User: The target is 3-hydroxyacyl-[acyl-carrier-protein] dehydratase FabZ from Fibrobacterota.

Target sequence: MFDIQEIMKNVPHRYPFLLIDRVLDFKENESVTVLKNISINEAQFQGHFPSKPVFPGVYIIENMAQASCFLLAKSSGGIKENSVYYLGKVTKMSFIQPVVPGDQLITSVQIEKVFGDSAAVIARATVDGKLVAKGEMMFGMRKEA

Starting minibinder: GVIKLEAPSFAAFFILLFSYLDGWRPNDFNFDMELQKIEGDWFYYRVKVRPPDVDDPDDDSNAQWVDAAVRFVAN

This is the structural model for those sequences.
Amino acid sequence: MFDIQEIMKNVPHRYPFLLIDRVLDFKENESVTVLKNISINEAQFQGHFPSKPVFPGVYIIENMAQASCFLLAKSSGGIKENSVYYLGKVTKMSFIQPVVPGDQLITSVQIEKVFGDSAAVIARATVDGKLVAKGEMMFGMRKEA
Amino acid sequence: GVIKLEAPSFAAFFILLFSYLDGWRPNDFNFDMELQKIEGDWFYYRVKVRPPDVDDPDDDSNAQWVDAAVRFVAN
Repeated sequence: MFDIQEIMKNVPHRYPFLLIDRVLDFKENESVTVLKNISINEAQFQGHFPSKPVFPGVYIIENMAQASCFLLAKSSGGIKENSVYYLGKVTKMSFIQPVVPGDQLITSVQIEKVFGDSAAVIARATVDGKLVAKGEMMFGMRKEA
Repeated sequence: GVIKLEAPSFAAFFILLFSYLDGWRPNDFNFDMELQKIEGDWFYYRVKVRPPDVDDPDDDSNAQWVDAAVRFVAN
């Protein structure tokens, strides 16, 4: 289990786009499970939707991407200097149940394949043990000058 | 053409993209996206979208691919 300070060492995103509160489980080069609390006071709920707050699917994708970043970076000894992970592909991403304020979003990511500078993962998200989203994602690494 | 956007994150990129698409939206039940190329600081994606008039959220029959590019910037 890792707290927000360890997350910040391995995920470069910051307020308001850091979407992981805790790491619940971590298996080096294999899998990670993270938690995000969904709160009514998050800015996206002003417009999505004023009378029916629903956590947007694109935020779930971002949460899954940040979980993947933590898994890959932490497995490699942390964020490498001059390197960033980027999202190369999303396939078969399904949003099965709405996620609403008061929910705890539990996202699990498992490495499917690693090839060169790329990694393919399977991501699943649950609320109260019930599947709310799943998909396949591919990440690459880019060295920056 | 290609819709070019600057955004601080993928979530912000998608929000801006779908605001630009004038009622077209992500496929809420079968979202697909693929990086096509990187040129300089620009990441070029194709994104599967569907028209706003579809009553069945699972209906993917009229989905289309849209070309979009993002440059990630600090907020």

Every structure and binding outcome here is computed rather than measured.

How does the variant with binder swaps F14→L, M33→L and N75→I compare with the start?

Advisor: Its predicted affinity is about the same, so the start remains the incumbent. In helix 1, L14 still meets target V58. Strand residue L33 keeps target V90 but loses L87. Terminal I75 settles against target P16 and F17, perhaps offsetting binder F31's lost backbone hydrogen bond to target M93.

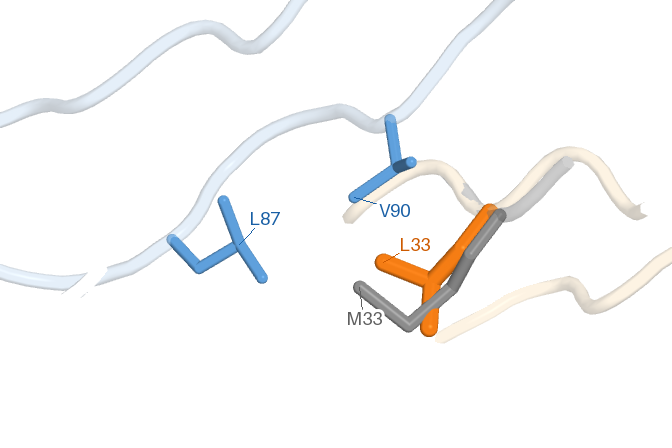
M33→L, with the old side chain gray, the new one orange, and target L87 and V90 blue. Throughout, dashed lines are the polar contacts of just the one model drawn; the description keeps to bonds found in a majority of the models.

User: How should F14→Y, F31→W, E34→R and F43→L rank against the incumbent?

Advisor: Below it in predicted binding, with no reliable pose. Strand residue F31 fits against target I61, V90 and M93, where tryptophan may be too bulky, though any of these swaps could be responsible.

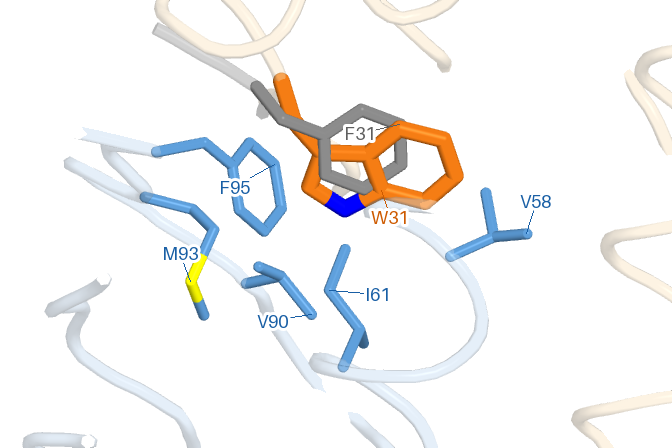
F31→W beside target I61, V90 and M93.

User: Which way does binding move with E34→K, L35→I and N75→V?

Advisor: No real change is predicted, and the incumbent stays. In strand 2, I35 preserves leucine's contacts with target Y86 and G88, while K34 largely withdraws from target K89, possibly through charge repulsion. V75 adds nonpolar contact with target P16 and F17, and binder D32 loses its hydrogen bond to target K92.

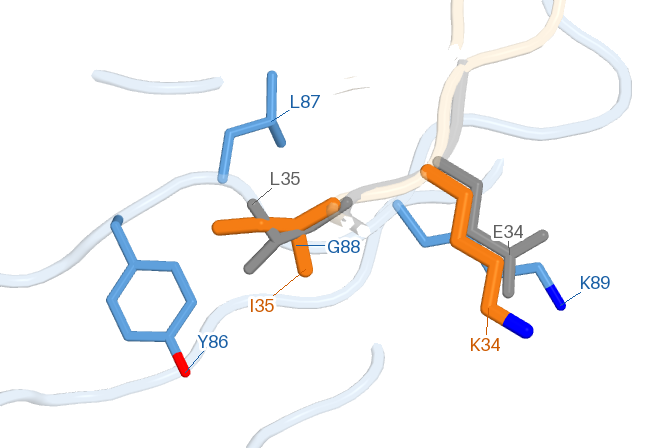
L35→I and E34→K along target Y86 to K89.

User: How does the variant with F31→W, E34→D, L35→F and I38→L compare?

Advisor: It is predicted to fall short, and cannot be placed confidently. Tryptophan at 31 is again a suspect, and phenylalanine may crowd the spot where binder L35 pairs with target G88.

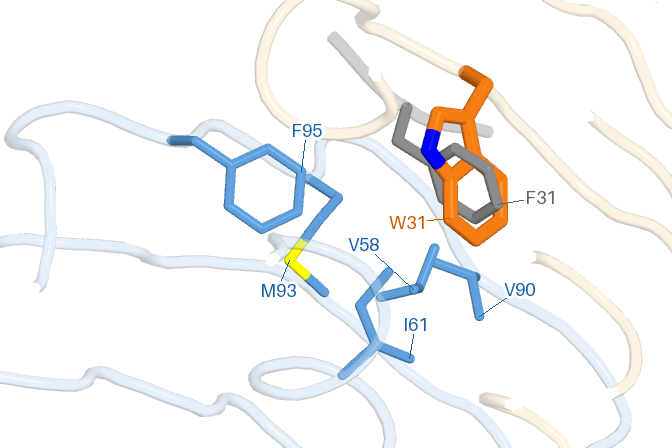
F31→W among target V58, I61, V90, M93 and F95.

User: Where do S9→R, M33→H and E34→R rank?

Advisor: Below the incumbent in the predictions, without a dependable pose to explain why. Histidine may suit the target's nonpolar L87 and V90 less than methionine does, and arginine at 34 could repel target K89.

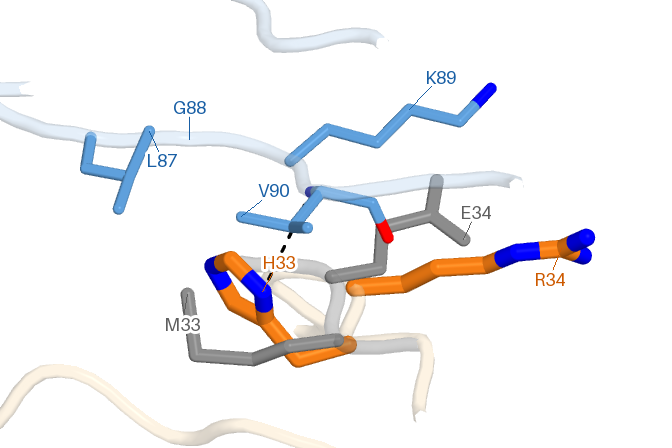
M33→H and E34→R along target L87 to V90.

User: What direction does binding take with A11→K and D32→A?

Advisor: Downward, as modelled, and the pose is uncertain. Helix residue A11 sits against target E62 and hydrogen-bonds to it through the backbone, so lysine may lack room despite its complementary charge. Alanine at 32 also removes the side chain that bonds to target K92.

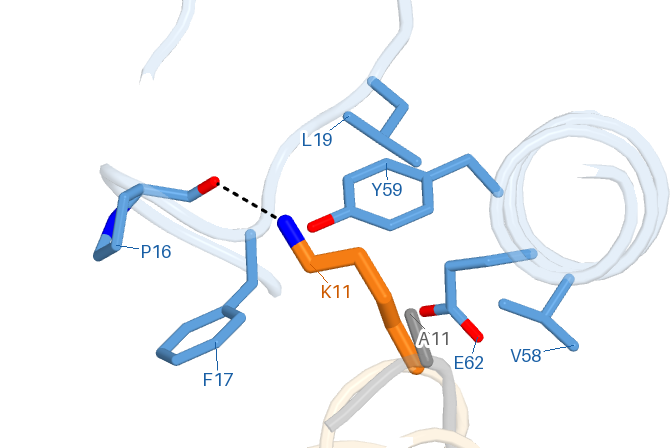
A11→K near target F17, Y59 and E62.

User: How do F10→L and F31→L compare with the incumbent?

Advisor: They outperform it by a large predicted margin, making this variant the incumbent. Helix residue L10 keeps target L87 and its backbone bond to target E62, and now also rests against that glutamate. L31 gives up side-chain contact with target I61 and M93 but retains V90 and the backbone pairing. Binder S9 gains a hydrogen bond to target E62, and binder F14 reaches target I61. The smaller leucines may together let the helix seat more closely.

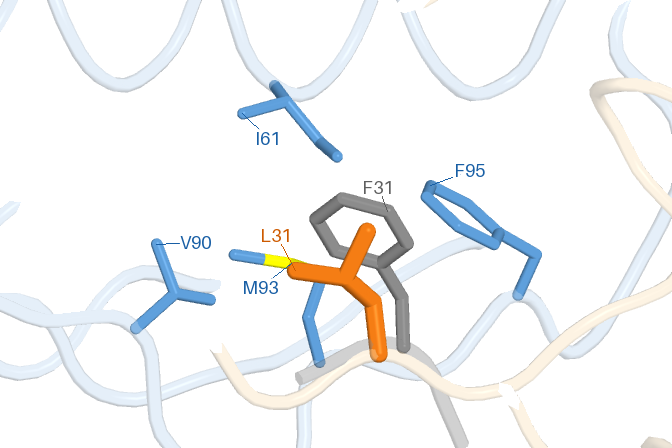
F31→L beside target I61, V90, M93 and F95.

User: How should I15→R, N27→D, N30→R and V54→E be ranked?

Advisor: Above the incumbent in predicted binding, so all are carried forward. Helix residue R15 trades contact with target V58 for a hydrogen bond to Y59, which isoleucine's side chain cannot make. Loop residue D27 settles against target V54. R30 only grazes target S94, and binder E54 makes no lasting contact. No swap can be credited alone.

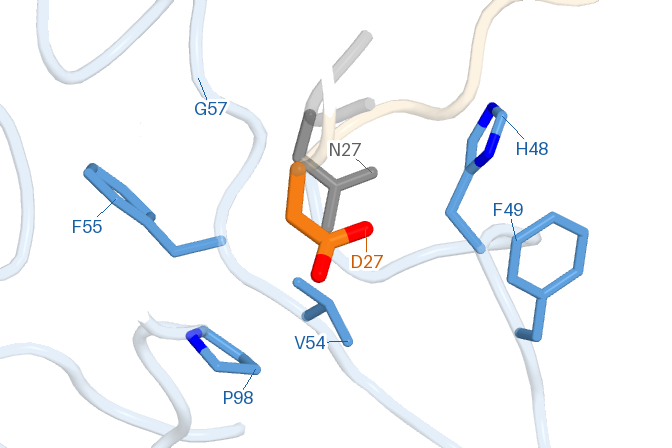
N27→D near target H48, V54 and G57.

User: Which way does binding go with S9→I, R15→Y, F18→N and D32→E?

Advisor: Sharply downward, by prediction. The swaps at 9, 15 and 32 lose hydrogen bonds to target E62, Y59 and K92, respectively, and polar N18 abandons target V58. Y15 reaches target H48 and P56, apparently without compensating.

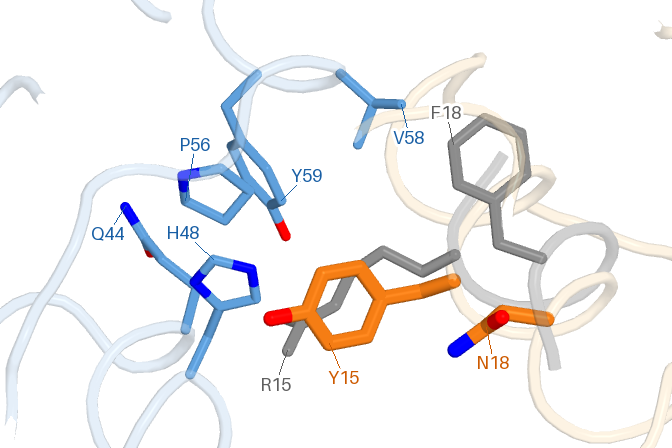
R15→Y and F18→N near target H48, P56, V58 and Y59.

User: How does the variant with D27→V and D32→Q compare?

Advisor: Its expected affinity falls short. V27 still meets target V54, but the longer Q32 loses aspartate's bond to the target K92 backbone. Binder R15 also loses its bond to target Y59, and binder L31 leaves target V90.

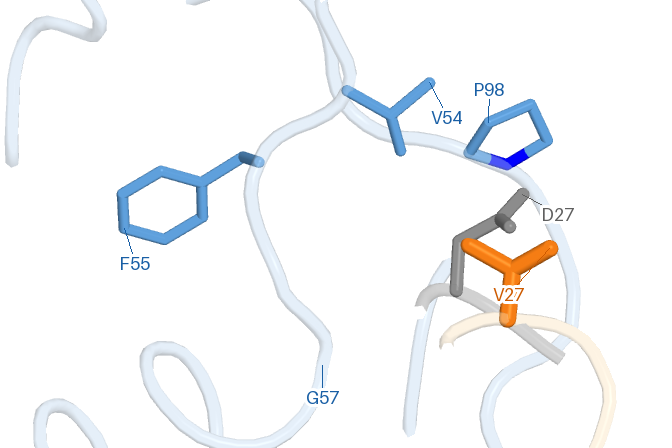
D27→V near target V54, F55, G57 and P98.

User: Where do P8→L, F18→I, D32→G and L35→V rank?

Advisor: Far below the incumbent in modelled binding. Loop residue L8 retains target F17, but the other swaps shorten side chains, plausibly leaving gaps: I18 loses target V58, V35 loses target Y86, and G32 loses the bond to target K92.

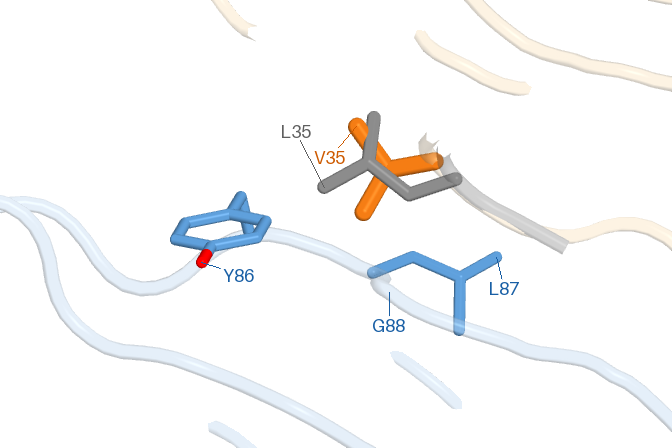
L35→V beside target Y86, L87 and G88.

User: How does binding shift with S9→H, A11→R, D28→H and F29→Q?

Advisor: Steeply downward in the predictions. Positions 9 and 11 both lose hydrogen bonds to target E62, although R11 finds the target P16 backbone. In the loop, position 28 stays peripheral, while Q29 merely brushes target F95, against which the aromatic ring rests in the incumbent.

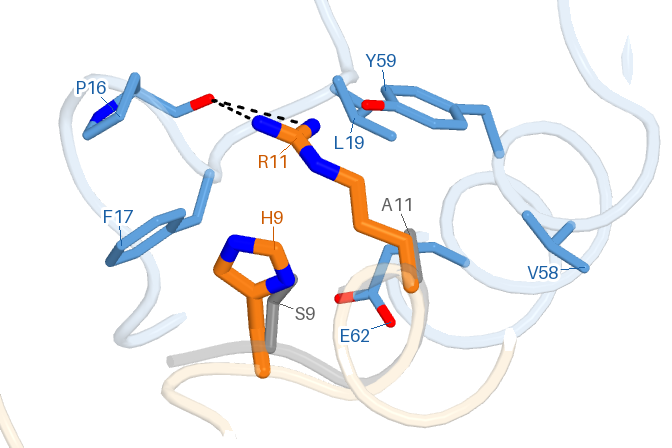
A11→R and S9→H near target P16, F17, Y59 and E62.

User: How do R15→T, F29→H, R30→Y and L35→F compare?

Advisor: They fall far short in predicted affinity, with no trustworthy pose. Threonine may be too short to bond to target Y59, histidine too polar for target F95, or phenylalanine too large beside target G88.

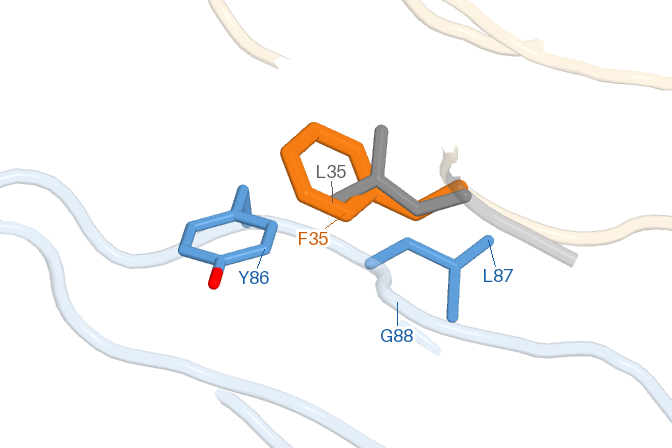
L35→F beside target Y86, L87 and G88.

User: How should L10→I and L31→M rank?

Advisor: Below the incumbent, as computed. I10 keeps leucine's contacts and M31 adds target I61, so the local contacts do not explain it. Binder R15's separation from target Y59 may contribute.

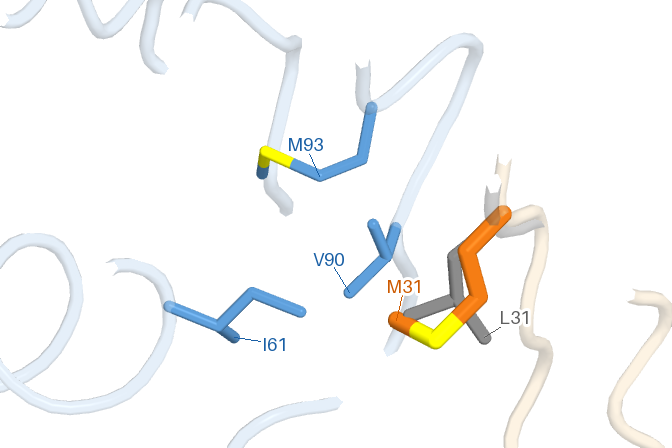
L31→M beside target I61, V90 and M93.

User: What direction does binding take with W24→I, W65→R and A74→P?

Advisor: Upward, by prediction, and this variant becomes the incumbent. Loop positions 24 and 74 and strand position 65 have no persistent target contact before or after. Binder R15 gains target V58 and binder F29 gains target I61, suggesting an indirect effect on how the binder sits.

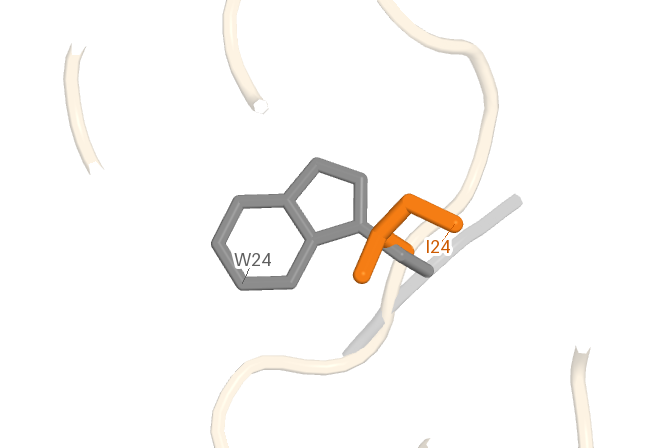
W24→I, with no target residue close enough to draw.

User: How does the variant with D27→N, L31→F and F43→Y compare?

Advisor: It is predicted to fall short. N27 bonds to the backbone of target F55 and G57, F31 regains target I61 and M93, and strand residue Y43 bonds to target R142. Yet binder A11 and R15 lose target V58, and R15 exchanges its bond to target Y59 for others. The new contacts may come at the helix's expense.

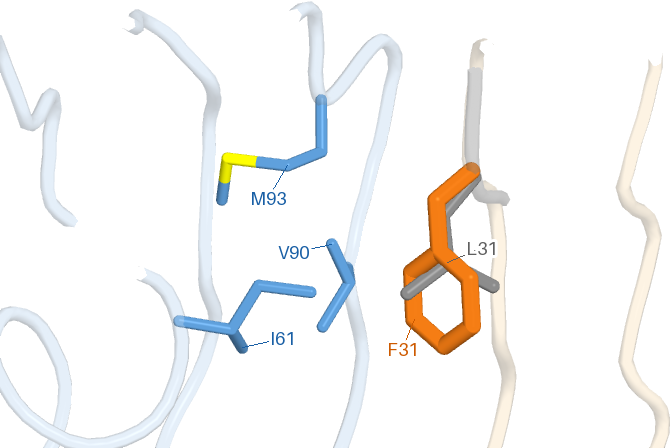
L31→F beside target I61, V90 and M93.

User: Where do L10→Y, E34→Y, G40→W and F43→V rank?

Advisor: Below the incumbent in expected binding. Y10 adds a hydrogen bond to the target L87 backbone, and Y34 reaches target T91. However, W40 loses the loop's backbone bond to target R142 and the smaller V43 loses target Y86, which may outweigh those gains.

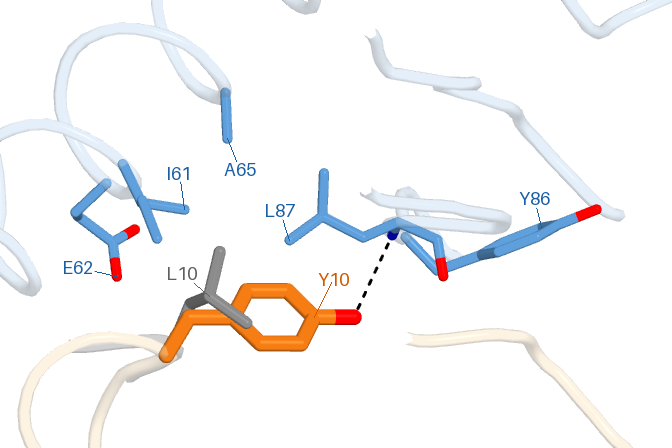
L10→Y near target E62, A65 and L87.

User: Which way does binding move with R15→I, D27→N, F29→N and L31→F?

Advisor: Far downward, as modelled. N27 and F31 again add contacts, but I15 cannot hydrogen-bond to target Y59. Small, polar N29 gives up phenylalanine's fit against target G57, V58, I61 and F95, probably leaving that nonpolar patch poorly covered.

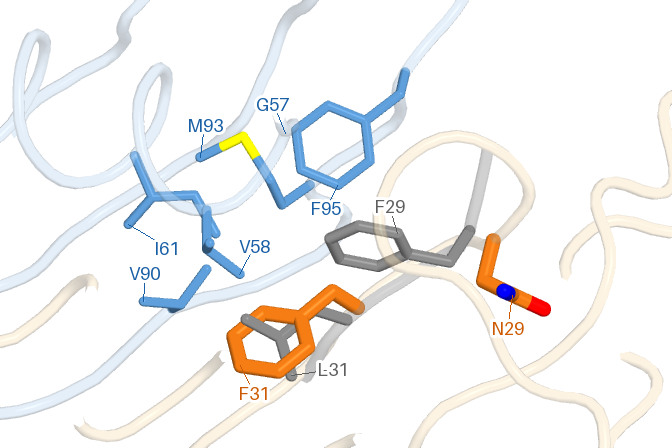
L31→F and F29→N near target G57, I61, M93 and F95.

User: Which design is best overall, and what does this target want?

Advisor: The incumbent, carrying F10→L, I15→R, W24→I, N27→D, N30→R, F31→L, V54→E, W65→R and A74→P. It is predicted to bind far better than the start, with a confidently modelled interface.

Final sequence: GVIKLEAPSLAAFFRLLFSYLDGIRPDDFRLDMELQKIEGDWFYYRVKVRPPDEDDPDDDSNAQRVDAAVRFVPN

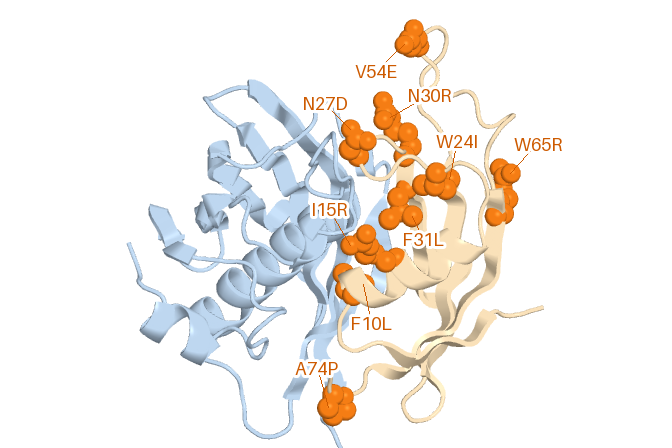
The final complex, with the target pale blue, the binder pale orange and side chains that differ from the start as orange spheres.

The predictions favor a binder strand whose positions 31, 33 and 35 pair with the backbone of target M93, V90 and G88, alongside a helix whose backbone at 10 and 11 bonds to target E62. Preferred side chains are leucine at 10 and 31, small alanine at 11, and leucine or isoleucine at 35. Binder F14, F18 and F29 cover the nonpolar surface around target V58, and binder F43 meets target Y86. Arginine at 15 and aspartate at 32 supply hydrogen bonds to target Y59 and K92.

Because the swaps come in groups, individual preferences remain inferences. The predictions argue against long, positive residues at 11, polar residues at 29, aromatic bulk at 31 or 35, and replacing F18 or D32. They favor keeping the helix seated against target V58, Y59 and E62 over adding contacts elsewhere.